Q: What is the target, and where does the binder sit on it?

A: It is a protein of the antibiotic biosynthesis monooxygenase family, from an unclassified Allomuricauda. The binder, a nanobody, is modelled mainly against a helix and the strand that follows it.

Q: Here is the target sequence: MYVVIYKFEVTQGQEPQFKKAWAKLTKAFMEHASSLGSRLHTDKNGDFIAYAQWPDEETFVQSKSRLPKYAMELGPQMEALCISISIIHRLNVTMDFLKRG

And the starting nanobody: DVQLVESGGGLVQAGGSLRLSCAASGFTLSDYSTYWGRQAPGKGREWVSGIWAPDGYIAYASSVKGRFTISRDNAKNTLYLQMNNLKPEDTALYYCVKLEYSVSEDGDGEKITLYWGQGTQVTVSS

With each chain numbered sequentially, not by an antibody scheme, how do they meet?

A: All structures and outcomes here are computed, and none has been confirmed by experiment. In the binder's CDR3, E110, I112 and L114 form backbone hydrogen bonds with target I87, I85 and I83, as neighbouring strands do in a sheet. The binder's W47, W52 and W116 rest on the helix, and its Y35 hydrogen-bonds to target E79.

Q: What happens with W52F and T113A in the binder?

A: The variant ranks far worse than the start. W52 in CDR2 lies against target P76, while binder T113 only grazes target I83 and S84. Both side chains shrink, but the variant cannot be placed reliably on the target, so its contacts are unknown, and neither substitution can be blamed alone.

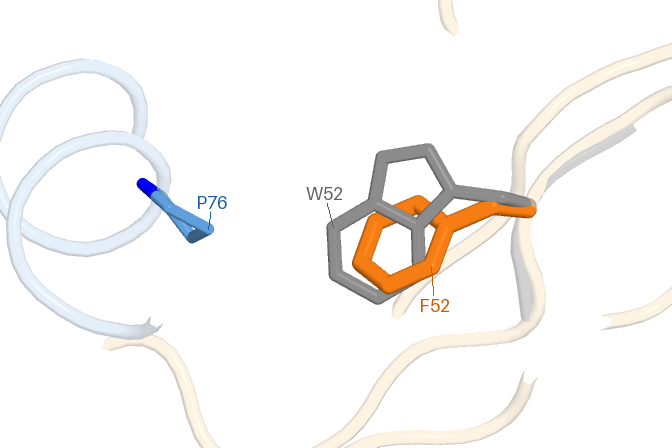
W52F near target P76, with the variant laid onto the earlier pose, the old side chain gray, the new one orange and the target blue. Here and below, any dashes link polar atoms that lie close in one sampled model; some don't hold up in repeat predictions, and the text doesn't count them.

Q: And K111L by itself?

A: It also ranks far worse. Binder K111 lies across target S84 and S86, and with leucine no dependable binding arrangement emerges. Those serines form a polar surface, which plausibly suits a long, flexible, charged side chain better than a branched hydrocarbon.

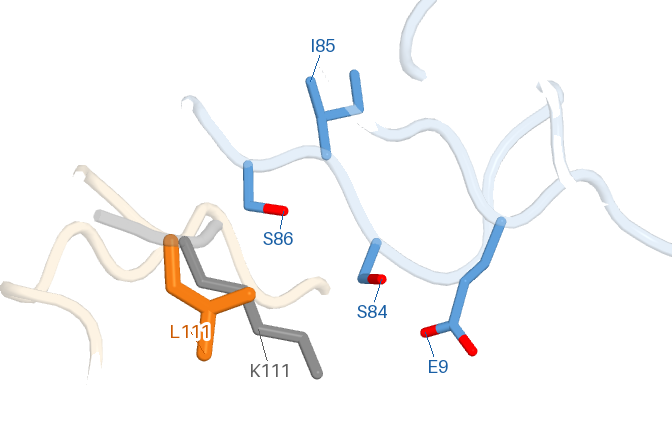
K111L beside target E9, S84, I85 and S86.

Q: What if K111L comes with T113Y?

A: Binding is again predicted to be far weaker than at the start. Tyrosine offers more surface where threonine brushes target I83 and S84, but the placement stays uncertain. Since K111L alone does similar damage, this says little about the tyrosine.

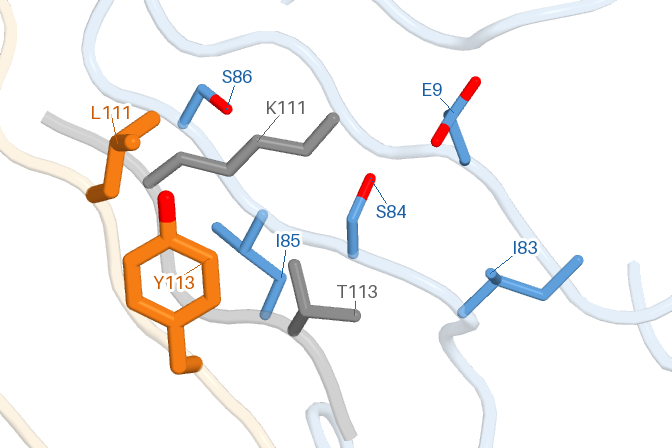
K111L and T113Y with target E9 and I83 through S86.

Q: How does K111H fare?

A: It ranks worse. Histidine trades lysine's packing on the two target serines for a hydrogen bond to S86, and binder Y35 loses its bond to target E79. A short polar ring apparently cannot stand in for lysine's reach or charge.

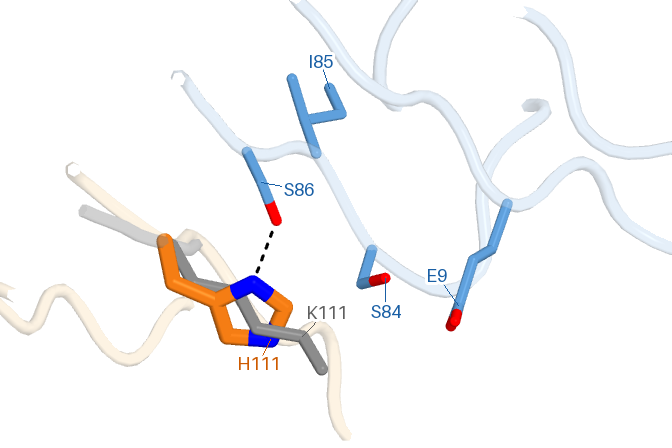
K111H beside target E9, S84, I85 and S86.

Q: What about Y35N with K111Q?

A: That pair ranks far worse, so the starting design remains the current lead. In CDR1, the short asparagine loses tyrosine's hydrogen bond to target E79 and finds no lasting contact. Glutamine keeps the packing on target S86 but not S84. Either loss could contribute.

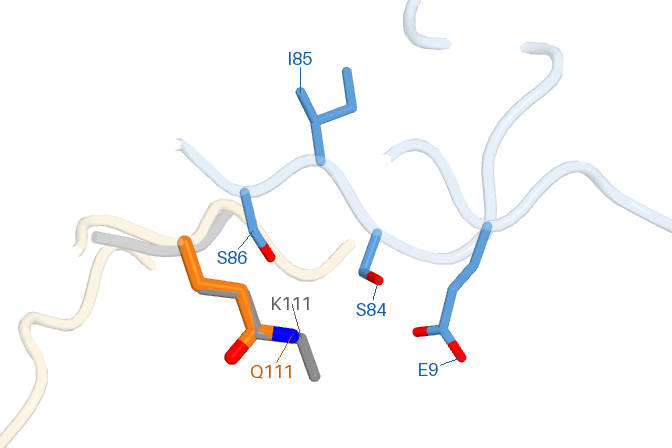
K111Q beside target E9, S84, I85 and S86.

Q: What do Y57S and I112L do?

A: This variant is predicted to bind more tightly and becomes the current lead. Binder position 57 has no stable target contact with either residue. L112 keeps the backbone bond to target I85 and adds packing against I85 and E79. Leucine branches farther from the backbone than isoleucine, which may help it fit between strand and helix, although Y57S could share the credit.

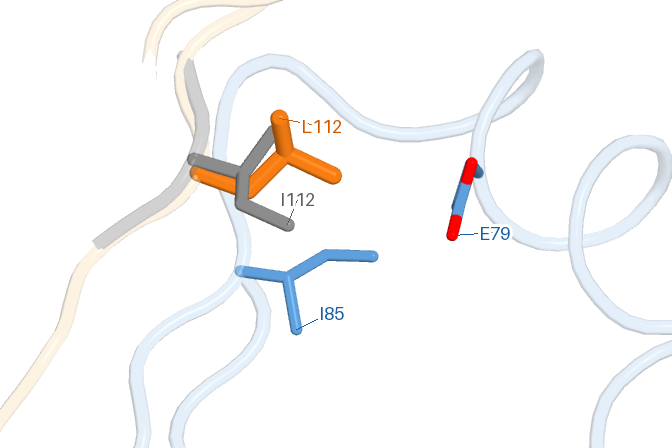
I112L with target E79 and I85.

Q: From there, what about D108G and L112Y?

A: Together they rank worse than the current lead. Binder Y112 keeps leucine's contacts and adds a hydrogen bond to target E79, but G108 loses the backbone hydrogen bond that D108 makes to target R90. Glycine may loosen the loop, or tyrosine may fit awkwardly despite its extra bond.

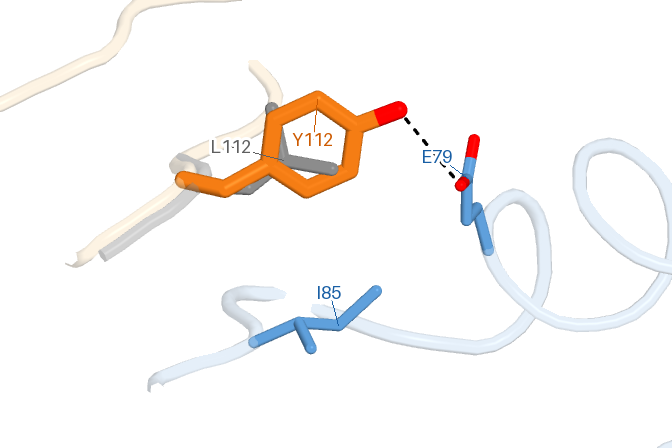
L112Y with target E79 and I85.

Q: And Y35A with L112F?

A: The ranking is about unchanged, and neither is kept. In the current lead, Y35 only skims target P76 and E79, so alanine, with no regular contact, may have little to lose. Binder F112 retains the packing on target E79 and the backbone bond to I85, though it no longer packs against I85.

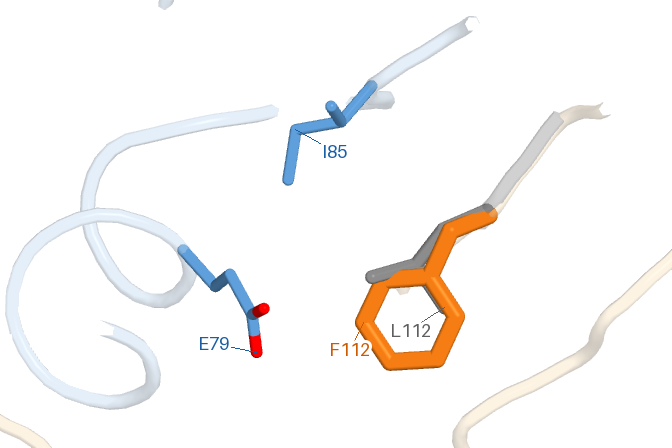
L112F with target E79 and I85.

Q: What comes of W52Y and L114M?

A: Predicted binding stays much the same, so the current lead stands. Binder Y52 gives up tryptophan's contact with target P76, while M114 keeps the backbone bond to target I83 and adds packing on E79. The loss and gain may cancel, or both may be minor.

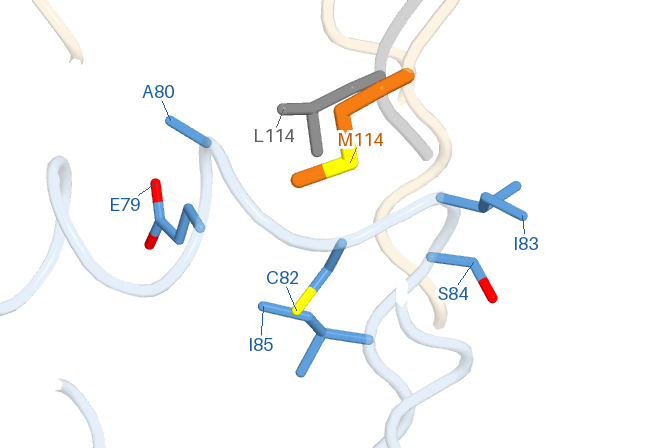
L114M among target E79, A80 and C82 through I85.

Q: How about W52R with L112H?

A: This too ranks about level and is not carried forward. Binder R52 loses the contact with target P76, and H112 keeps only the backbone bond to target I85. Meanwhile, binder L99 and L114 settle against target E79, perhaps making up for the packing that L112 supplies.

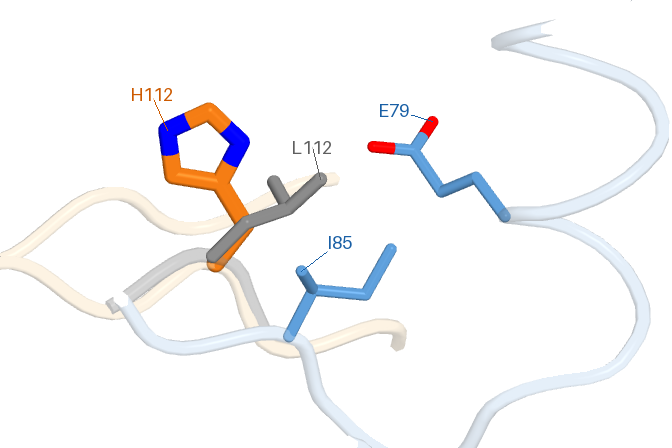
L112H with target E79 and I85.

Q: What does G109Q do alone?

A: It ranks better and becomes the current lead. The binder's glycine hardly reaches target I87, whereas glutamine lies against target I88 and hydrogen-bonds to its backbone. A side chain with a nonpolar stem and an amide tip can do both, which probably extends the hold along the strand. The gain comes even though binder K111 loses its packing on target S84.

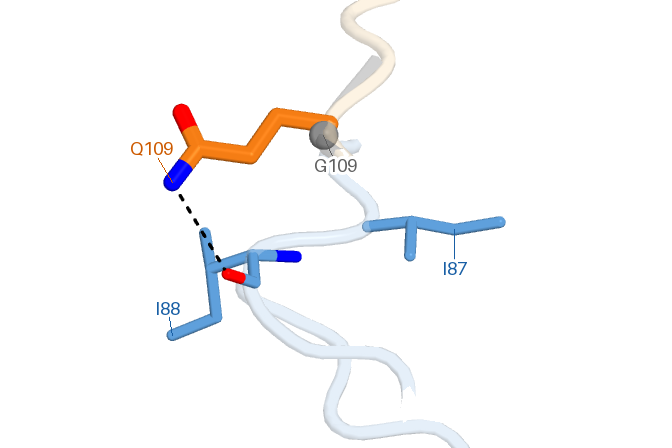
G109Q with target I87 and I88.

Q: What about L112I with T113M?

A: The variant is predicted to bind more weakly. Isoleucine keeps the backbone bond to target I85 but loses leucine's packing on E79, while methionine turns threonine's light touch into packing on target S84. This fits a preference for leucine over isoleucine at binder position 112, though neither comparison isolates it.

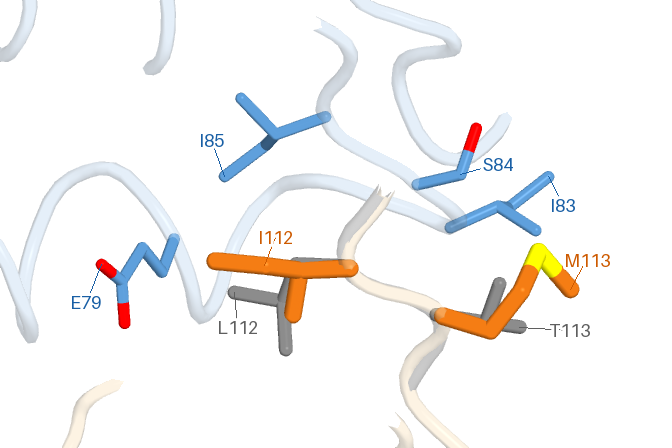
L112I and T113M with target E79, I83, S84 and I85.

Q: And T34M with S102E?

A: This pair ranks better, and both join the current lead. Neither binder position, 34 in CDR1 or 102 in CDR3, holds a target contact before or after. The neighbouring binder Y35 gains packing on target P76, so the effect may be indirect, but the contacts do not establish a cause.

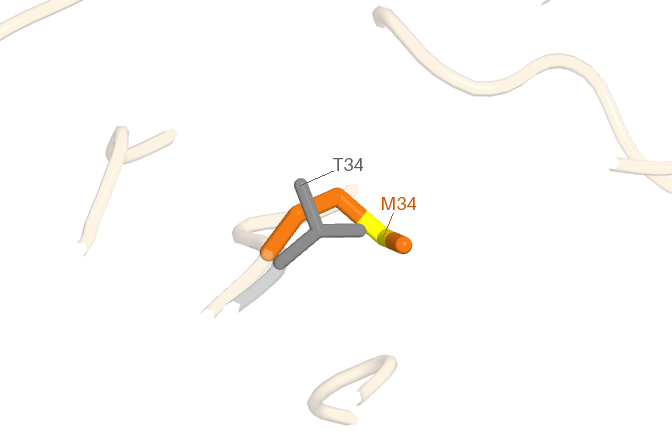
T34M, with no target residue close enough to be drawn.

Q: What happens with E110T and K111Y?

A: Predicted binding is weaker. Binder T110 keeps the backbone bond to target I87 but loses glutamate's packing there and its salt bridge to target R90. Binder Y111 rests on target S86 alone, where lysine in the current lead again covers S84 too. Both substitutions remove a charge, and their effects cannot be separated.

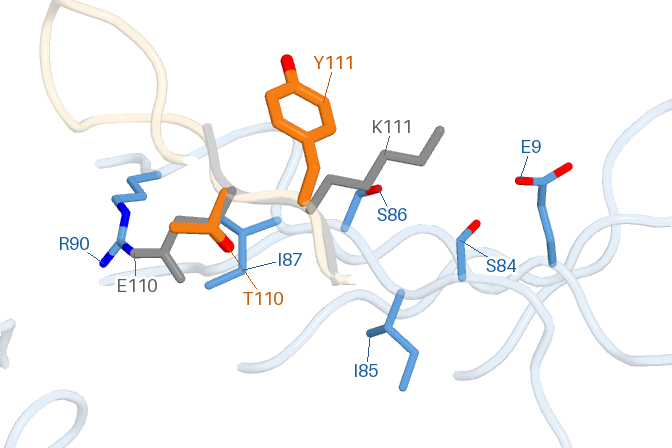
E110T and K111Y with target E9, S84 through I87, and R90.

Q: How do D108M and Q109F compare?

A: They rank about even with the current lead, which stays. Binder M108 packs against target R90 in place of a backbone hydrogen bond. Binder F109 leaves target I88 to lie on I87, and its backbone bonds to R90. Binder E110 loses its salt bridge and its packing on target I87, so the new contacts may compensate.

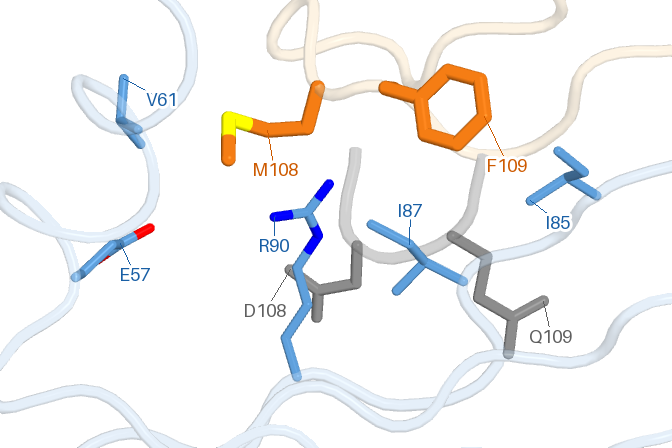
Q109F and D108M with target E57, V61, I85, I87 and R90, the old binder laid onto the new pose.

Q: And Q109L?

A: It makes no clear difference to the ranking and is not kept. Leucine lacks glutamine's amide and drops both contacts with target I88, bonding through its backbone to target R90 instead. Binder D108 switches from bonding to packing on that arginine, and binder E110 again loses its salt bridge and packing. This end of the loop seems to have several comparable arrangements.

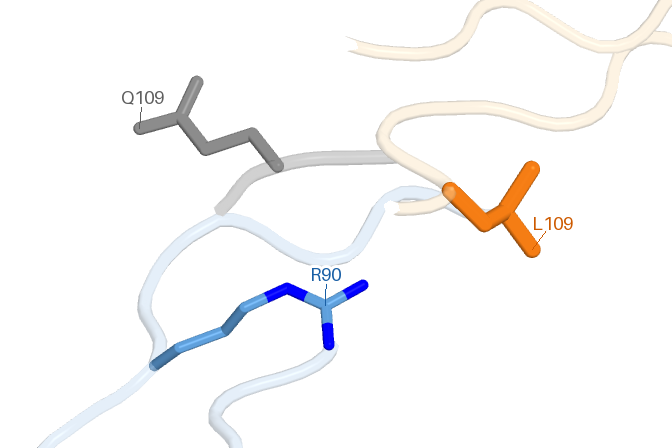
Q109L with target R90, the old binder laid onto the new pose.

Q: Which design is best overall?

A: The one carrying T34M, Y57S, S102E, G109Q and I112L. It ranks far better than the start, and its interface is predicted with confidence.

Its sequence is: DVQLVESGGGLVQAGGSLRLSCAASGFTLSDYSMYWGRQAPGKGREWVSGIWAPDGSIAYASSVKGRFTISRDNAKNTLYLQMNNLKPEDTALYYCVKLEYEVSEDGDQEKLTLYWGQGTQVTVSS

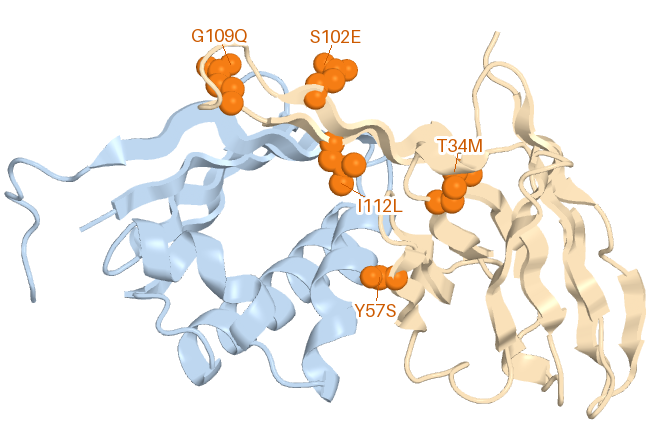
The whole final complex, with the target pale blue, the binder pale orange and the side chains that differ from the start as orange spheres.

Q: So what does this target want from a binder?

A: The predictions favor a CDR3 whose positions 110, 112 and 114 pair backbone to backbone with target I87, I85 and I83. Along that stretch, they favor lysine at binder position 111, over target S84 and S86, and glutamine rather than glycine at 109, where leucine does about as well. Binder position 112 appears to suit leucine, reaching target E79, although phenylalanine and histidine hold level in their pairs. Glutamate is a reasonable choice at binder position 110, but its salt bridge to target R90 can be lost without clear cost when the loop's contacts rearrange.

On the helix, binder W47 covers target E73, P76 and Q77, and binder W116 covers target A80. Binder S62 and R45 add hydrogen bonds to target E73 and Q14, respectively. No variant tests these four framework positions. Binder Y35 meets target P76 and E79, though both it and binder W52 can be replaced in some combinations.

The clearest thing to avoid is replacing binder K111, since every variant that does so ranks worse. Variants with D108G or a substitution at binder T113 also rank worse, but always alongside another change, so those cautions are less certain.